# Fitting a minibinder to sigma-70

The surface this binder covers on RNA polymerase subunit sigma-70 from Oscillospiraceae is a largely helical patch of leucine, methionine, phenylalanine and valine side chains, bordered by polar and charged residues. The binder has 94 residues in three helices and initially makes most of its contacts through the third. Every structure and outcome here is a computed prediction, with no measured affinity behind it.

Target sequence: MGQANDRFQKLYEDLHDKMLRVAYRMVGSVETSEDLVQNAFLLALFQESELMRHPNPEGWLMRVLQNLALNERRRLKSHPETSLDSLLDLAGETPANALEDMLPKQLSKADREILIWRFEQNMDYDEIAERLGISETGCRSRVSRAVKRCRELLQQT

Starting binder: MSKAAREFDKAKKRLTKAKEQLMSMDPKSEETRRAKEEKVREADELLDKAEKALVKLDDDDDDDDDIEEFVSLLVEMGILVGKIAFLMILIAGE

Predicted structure:
Amino acid sequence: MGQANDRFQKLYEDLHDKMLRVAYRMVGSVETSEDLVQNAFLLALFQESELMRHPNPEGWLMRVLQNLALNERRRLKSHPETSLDSLLDLAGETPANALEDMLPKQLSKADREILIWRFEQNMDYDEIAERLGISETGCRSRVSRAVKRCRELLQQT
Amino acid sequence: MSKAAREFDKAKKRLTKAKEQLMSMDPKSEETRRAKEEKVREADELLDKAEKALVKLDDDDDDDDDIEEFVSLLVEMGILVGKIAFLMILIAGE
Repeated sequence: MGQANDRFQKLYEDLHDKMLRVAYRMVGSVETSEDLVQNAFLLALFQESELMRHPNPEGWLMRVLQNLALNERRRLKSHPETSLDSLLDLAGETPANALEDMLPKQLSKADREILIWRFEQNMDYDEIAERLGISETGCRSRVSRAVKRCRELLQQT
Repeated sequence: MSKAAREFDKAKKRLTKAKEQLMSMDPKSEETRRAKEEKVREADELLDKAEKALVKLDDDDDDDDDIEEFVSLLVEMGILVGKIAFLMILIAGE
């Protein structure tokens, strides 16, 4: 109970301004943007047990906000832009790597990068090795170690 | 080729490649086996929905709902690539 309140407060402090910026670009009104952000946090409270088990609550909240904002754009008679190009540009300003949002925060930056390159961007080992200036065998070893560290960290929760 | 078609082709390549790599993996637990089957099905369904949404944009009768549906599906394709990548890490660590 107290830990859940602390977690919600930290989520609010960490994400509030980003959520407002994303919502504002979609709906063009400060008041509507504030309402959407408040509604996203209300959904988080309503679904507290699911959020508590979610590996990436920040990504979950951003996705909820995006869905609320898209629905609200459909209702608005006047909003900033509705063109395909504008919506594609706005979507690109949301966190680009869904895998990064799922990875344990305790992973080192190097481990996060190599997992993203190998598994989300699907880079071959020789490509990763060239980028890092190491042998292919060394690259395979680093990927294997990063996988093990990721699994260990996930099991600690 | 329109910008919409180019963005769809990019998302389709990413998701198809992720799906095919997941299909080649051998889960060792029932939980990850079931998750693999679910993500492959989700990828196939999402690719079909996004392609149909793209076809609707090529009609002369585009409206805001069609554009927003298409963009939402492209975003979901990118998210699913990340979910598939995460599952592959779990399977690789078994």

Each variant is built on the template, meaning the best design so far, and compared with it. Target residues are always identified as such; all others belong to the binder.

## The third helix and the polar rim

The binder bearing Ile79Pro is predicted to outperform the starting design. Ile79, in the third helix, rests against target Arg63, whereas proline only grazes target Ala98. Salt bridges from Asp65 and Glu76 to target Arg74 and Arg63 also disappear, so the contacts do not explain the gain. Proline often bends a helix and may change how this one sits. Pro79 enters the template.

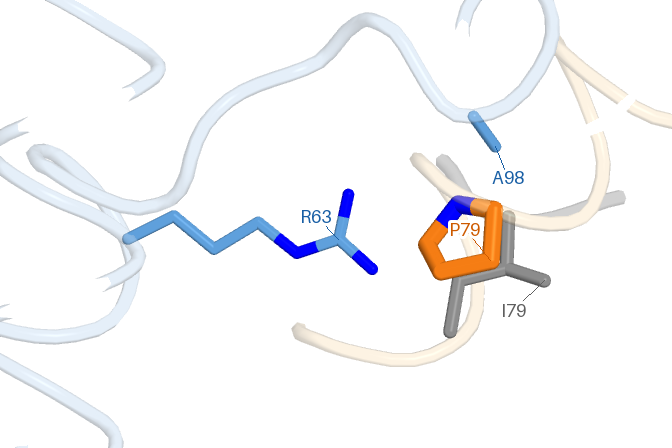
Ile79Pro beside target Arg63 and Ala98, with the old side chain gray, the new one orange and target residues blue. Each close-up shows one of several predicted models, with close polar atoms joined by dashes; the text goes by what most predictions agree on, which may be fewer bonds.

Grafting Gln21Arg, Phe70Val and Gly82Ala onto the template loosens its predicted grip. In a shifted pose, Arg21 on the first helix keeps glutamine's hydrogen bond to target Asn122 and reaches the backbone of target Arg118, close to that residue's positive charge. Val70 still meets target Leu88, and Ala82 settles against target Ala98 and Leu99. These contacts reveal no clear culprit, and the template stands.

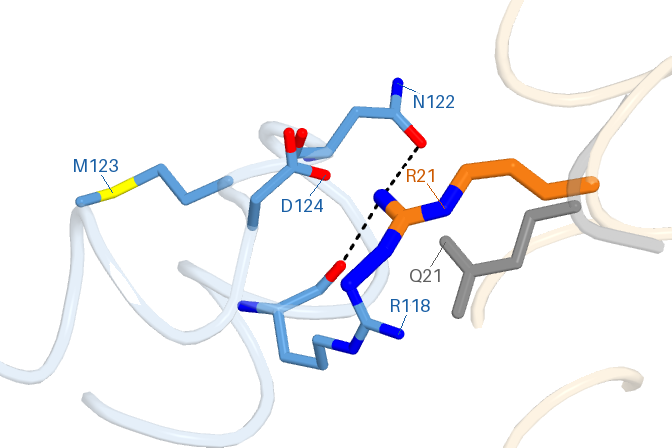
Gln21Arg near target Arg118 and Asn122, with the old binder laid onto the new pose.

With Met1Pro, Lys10Arg and Glu68Ile installed, the binder is expected to prove far inferior. Positions 1 and 10 make no lasting contact before or after. Glu68 lies against target Thr82, but Ile68 meets target Val143, Ser144 and Val147 in a different pose. The new hydrophobic side chain may encourage a poorer docking arrangement. None of the three is kept.

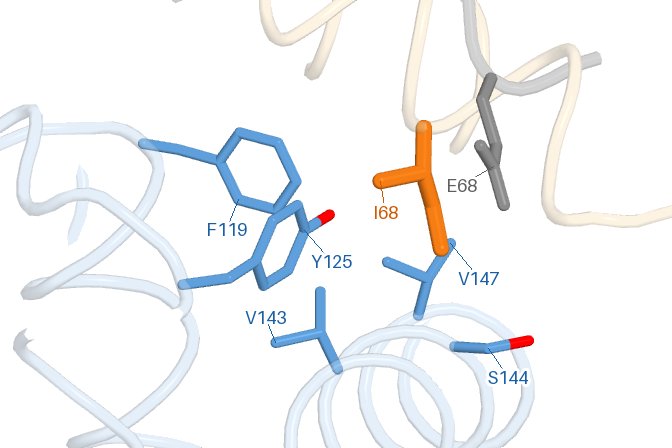
Glu68Ile near target Val143, Ser144 and Val147, with the old binder laid onto the new pose.

The Ala18Ser, Val75Arg and Gly82Ala substitutions enhance predicted affinity. The pose shifts, and Ser18 makes a hydrogen bond to target Asn122 that alanine's side chain cannot, while Lys17 gains one to the same residue's backbone. Ala82 sets a methyl group against target Ala98 and Leu99, which glycine scarcely reaches. Arg75 trades valine's contact with target Ala91 for a light brush with target Glu31 and Leu87. Hydrogen bonding and snugger packing may both contribute, and all three substitutions carry forward.

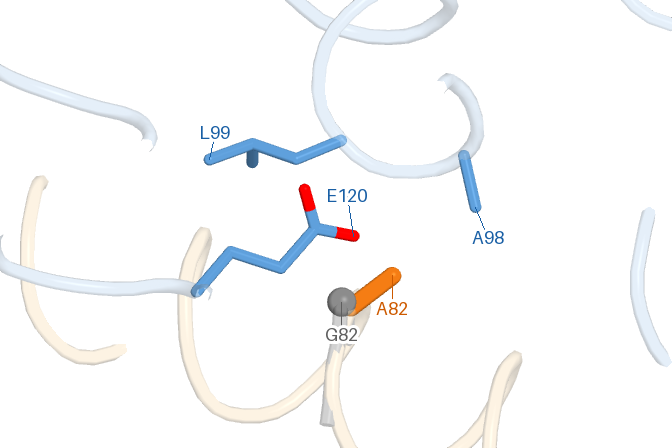
Gly82Ala beside target Ala98, Leu99 and Glu120, with the old binder laid onto the new pose.

## The hydrophobic patch and its flanks

If Phe86Met, Leu90Lys and Gly93Ala are introduced, binding is predicted to weaken sharply. Phe86 spans target Leu42, Leu43, Leu99, Met102 and Leu154, of which methionine retains only Leu99 and Met102. Lys90 gives up leucine's packing against target Phe46 and its backbone hydrogen bond to target Arg151, while Ala93 preserves glycine's bond to that arginine. Lost hydrophobic coverage is the likely cost, and the variant is dropped.

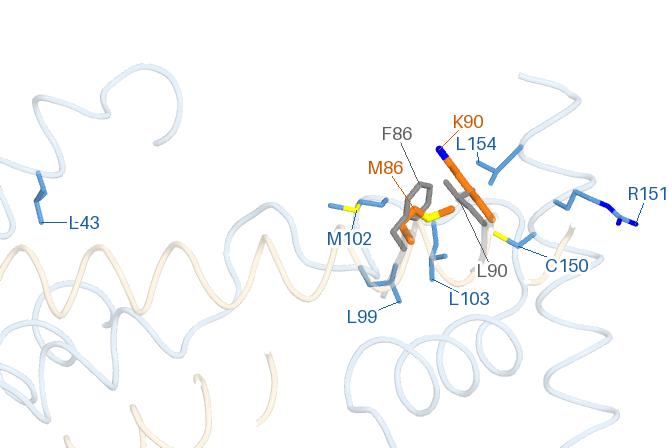
Phe86Met and Leu90Lys with target Leu99, Met102, Arg151 and Leu154.

As for Glu31Met, Ala82Leu and Ala92Glu, the modelled binder ends up binding far worse. Met31, in the second helix, stays on target Leu45 and removes a negative charge near target Glu48. Leu82 extends alanine's contacts to target Asn97 and Met102, while Lys83 loses target Asp35 and Asn39. Glu92 puts a carboxylate against target Phe119 and Val147, where alanine touches only the valine. Crowding at 82 or charge on a nonpolar surface could be responsible. The template is unchanged.

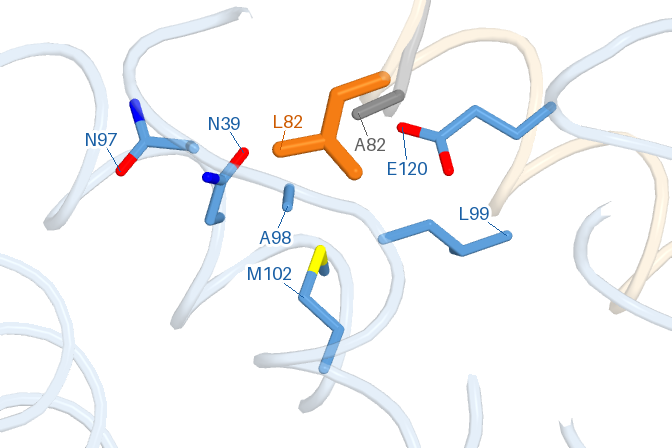
Ala82Leu among target Asn97, Ala98, Leu99 and Met102.

The binder bearing Glu31Leu, Leu74Phe and Glu94His is computed to underperform the template. Leu31 keeps target Leu45 and adds target Asn5 and Phe8, Phe74 reaches target Leu90 as well as Ala91, and position 94 still only skims target Arg151. The added contacts leave the loss unexplained, a reminder that touching more residues need not help. The variant is set aside.

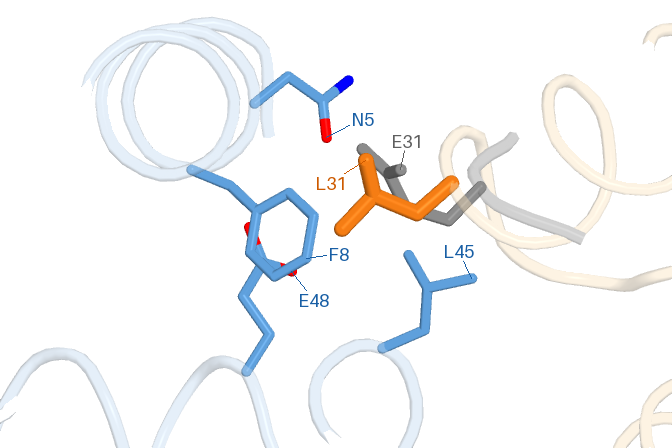
Glu31Leu with target Asn5, Phe8, Leu45 and Glu48.

Grafting Leu74Tyr, Arg75His and Ile89Ala onto the template greatly loosens its predicted grip. No reliable pose emerges, so only the old contacts offer clues. Leu74 meets target Ala91 and Arg75 is peripheral, but Ile89 nestles among target Leu99, Leu115 and Phe119. Trimming it to alanine plausibly leaves a hollow there. These substitutions go no further.

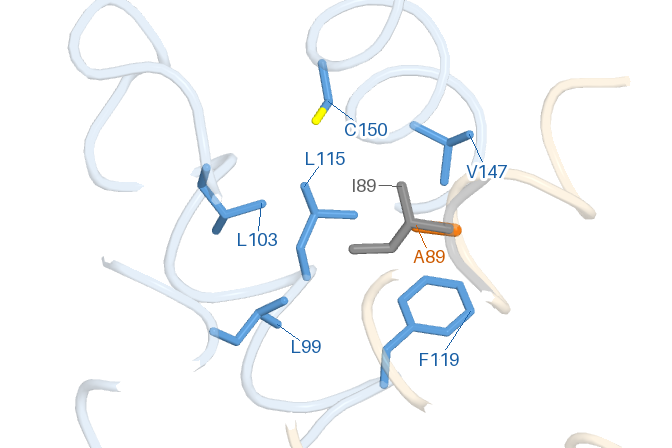
Ile89Ala near target Leu99, Leu115 and Phe119, with the variant laid onto the template's pose.

With Arg75Val, Pro79Ile and Ala85Arg installed, the binder is predicted to be much poorer, and its placement becomes uncertain. Two substitutions restore starting residues, removing Arg75 and the previously helpful Pro79, which by now touches target Asp35. The third puts a long, charged side chain where Ala85 fits against target Leu99, Phe119 and Glu120. Arginine may lack room despite the nearby glutamate. The template stays.

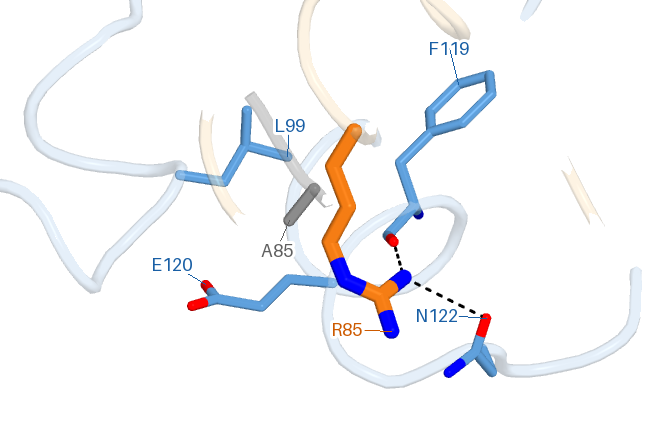
Ala85Arg with target Leu99, Phe119, Glu120 and Asn122.

The Ile89Phe, Leu90Ile and Gly93Tyr substitutions greatly reduce computed affinity and leave no trustworthy pose. In the template, Ile89 occupies the hydrophobic patch while the backbones of Leu90 and Gly93 hydrogen-bond to target Arg151. Two new aromatic rings could keep this end of the helix from approaching closely enough. Nothing carries forward.

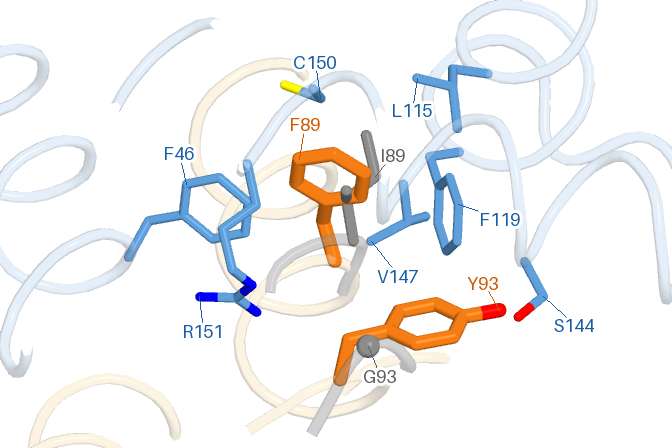
Ile89Phe and Gly93Tyr with target Leu115, Phe119, Val147 and Arg151.

If Phe86Leu, Met88Gln and Ile89Met are introduced, binding is expected to weaken greatly. Of phenylalanine's partners, Leu86 keeps only target Leu42. Gln88 still lies on target Phe119 but is more polar than methionine, and Met89 adds target Phe46 and Leu103 to isoleucine's contacts. This second loss without Phe86 suggests that its broad ring matters, although neither variant isolates it. The template is retained.

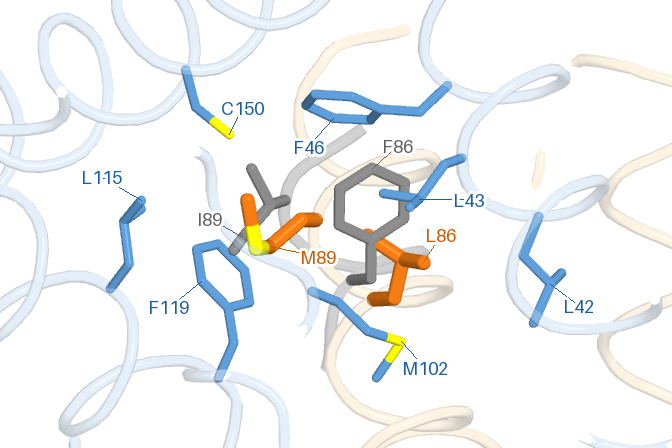
Ile89Met and Phe86Leu among target Leu42, Phe46, Met102, Leu115 and Phe119.

As for Leu74Phe, Ala85Leu and Ile89Phe, predicted binding ends up far worse, with no dependable docking arrangement. Leu74 sits away from the patch, by target Ala91, whereas Ala85 and Ile89 lie one helical turn apart and share target Leu99 and Phe119. Enlarging both probably overfills that space, and the variant is discarded.

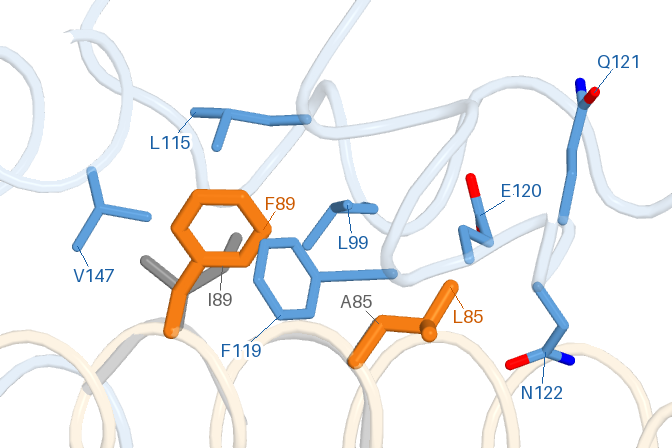
Ile89Phe and Ala85Leu near target Leu99, Leu115 and Phe119, with the variant laid onto the template's pose.

## Around target Glu120 and Asn122

The binder bearing Val81Asp is predicted to fall far short of the template. Val81 rests against target Glu120, and aspartate replaces that packing with a negative charge beside another. This substitution comes alone, so the loss belongs to it, most likely through repulsion and lost nonpolar contact. Val81 stays.

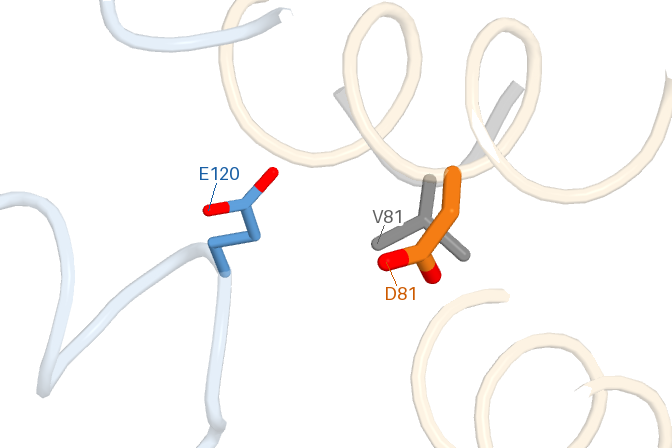
Val81Asp beside target Glu120.

Grafting Glu7Leu, Ala85Arg and Leu90Ser onto the template severely loosens its modelled grip, leaving the pose unresolved. Beforehand, Glu7 touches target Gly92, Ala85 sits against target Leu99, Phe119 and Glu120, and Leu90 meets target Phe46 and Arg151. Arg85 now accompanies a large loss even with Pro79 present, supporting the idea that its site is cramped, though the other changes may contribute. None is adopted.

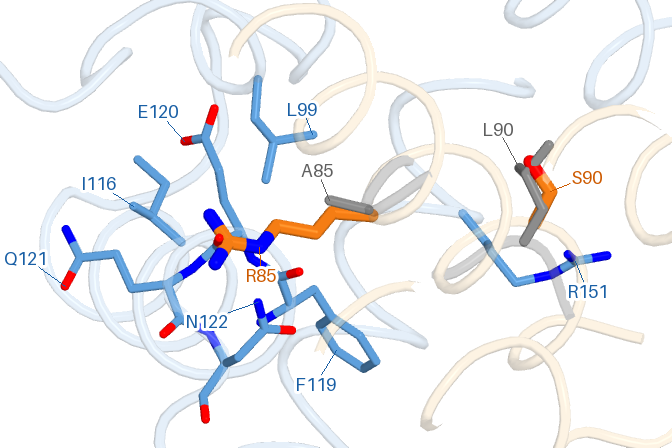
Ala85Arg and Leu90Ser near target Phe119, Glu120 and Arg151, with the variant laid onto the template's pose.

With Gln21Arg, Val55Ile and Phe70Val installed, the binder is expected to prove superior. Gln21 merely leans on target Asn122 in this template. Arg21 hydrogen-bonds to it and to the backbone of target Arg118, lying against that arginine despite their like charges. Positions 55 and 70 have no steady partner before or after. Arg21 and Val70 also appear in an earlier, weaker variant lacking Ser18, Ile55 and Arg75, so their value seems to depend on context. All three substitutions join the template.

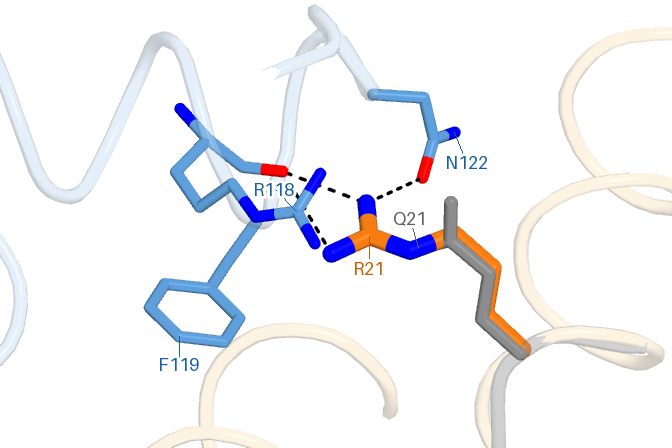
Gln21Arg with target Arg118, Phe119 and Asn122, the old binder laid onto the new pose.

The Ile67Phe, Arg75Tyr and Ala82Trp substitutions sharply reduce predicted affinity, and the binder cannot be placed reliably. Neither Ile67 nor Arg75 consistently touches the target in the template, but Ala82 sits directly against target Ala98 and Leu99. Tryptophan is probably too bulky there, echoing the variant with Leu82. The template holds.

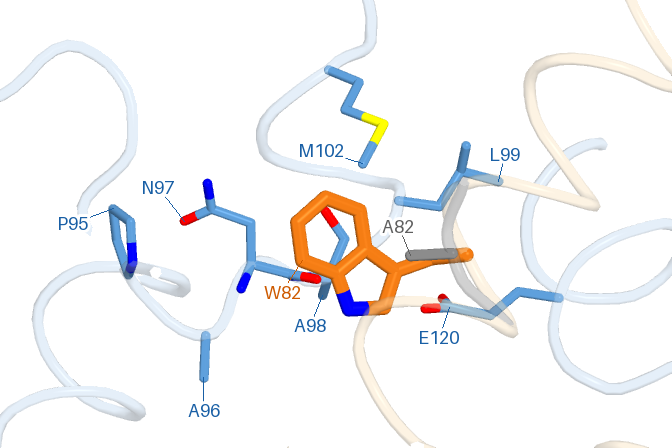
Ala82Trp near target Ala98, Leu99 and Met102, with the variant laid onto the template's pose.

## The whole interface

The best design carries Ala18Ser, Gln21Arg, Val55Ile, Phe70Val, Val75Arg, Ile79Pro and Gly82Ala. It is predicted to bind far better than the starting design, through a confidently modelled interface.

Final binder: MSKAAREFDKAKKRLTKSKERLMSMDPKSEETRRAKEEKVREADELLDKAEKALIKLDDDDDDDDDIEEVVSLLREMGPLVAKIAFLMILIAGE

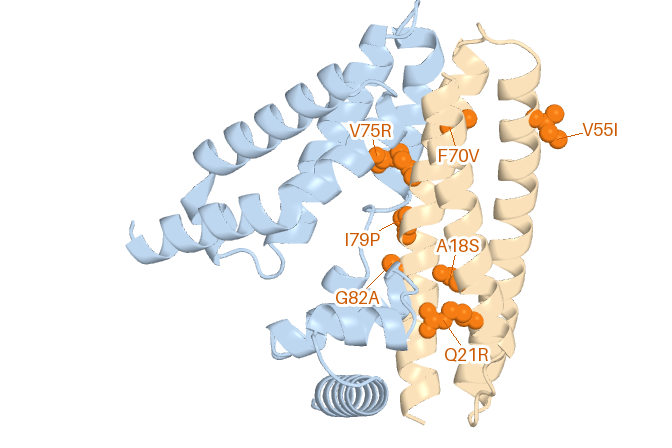
The final complex, with the target pale blue, the binder pale orange and side chains that differ from the start as orange spheres.

The predictions favor a third helix with a closely fitted nonpolar face. Phe86 covers target Leu99, Met102 and Leu154, Ile89 meets target Leu99, Leu115, Phe119 and Cys150, and Met88 and Val81 rest on target Phe119 and Glu120, respectively. Alanines suit positions 82, 85 and 92, proline is preferred to isoleucine at 79, and the backbones of Leu90 and Gly93 hold target Arg151. On the first helix, the favored residues are polar: Lys17, Ser18 and Arg21 form hydrogen bonds around target Asn122.

The clearest thing to avoid is aspartate at 81, beside target Glu120. With less certainty, because the substitutions come in groups, the predictions also disfavor bulk at 82, 85 or 93, charge at 90 or 92, and the tested replacements for Phe86, Ile89 and Leu90.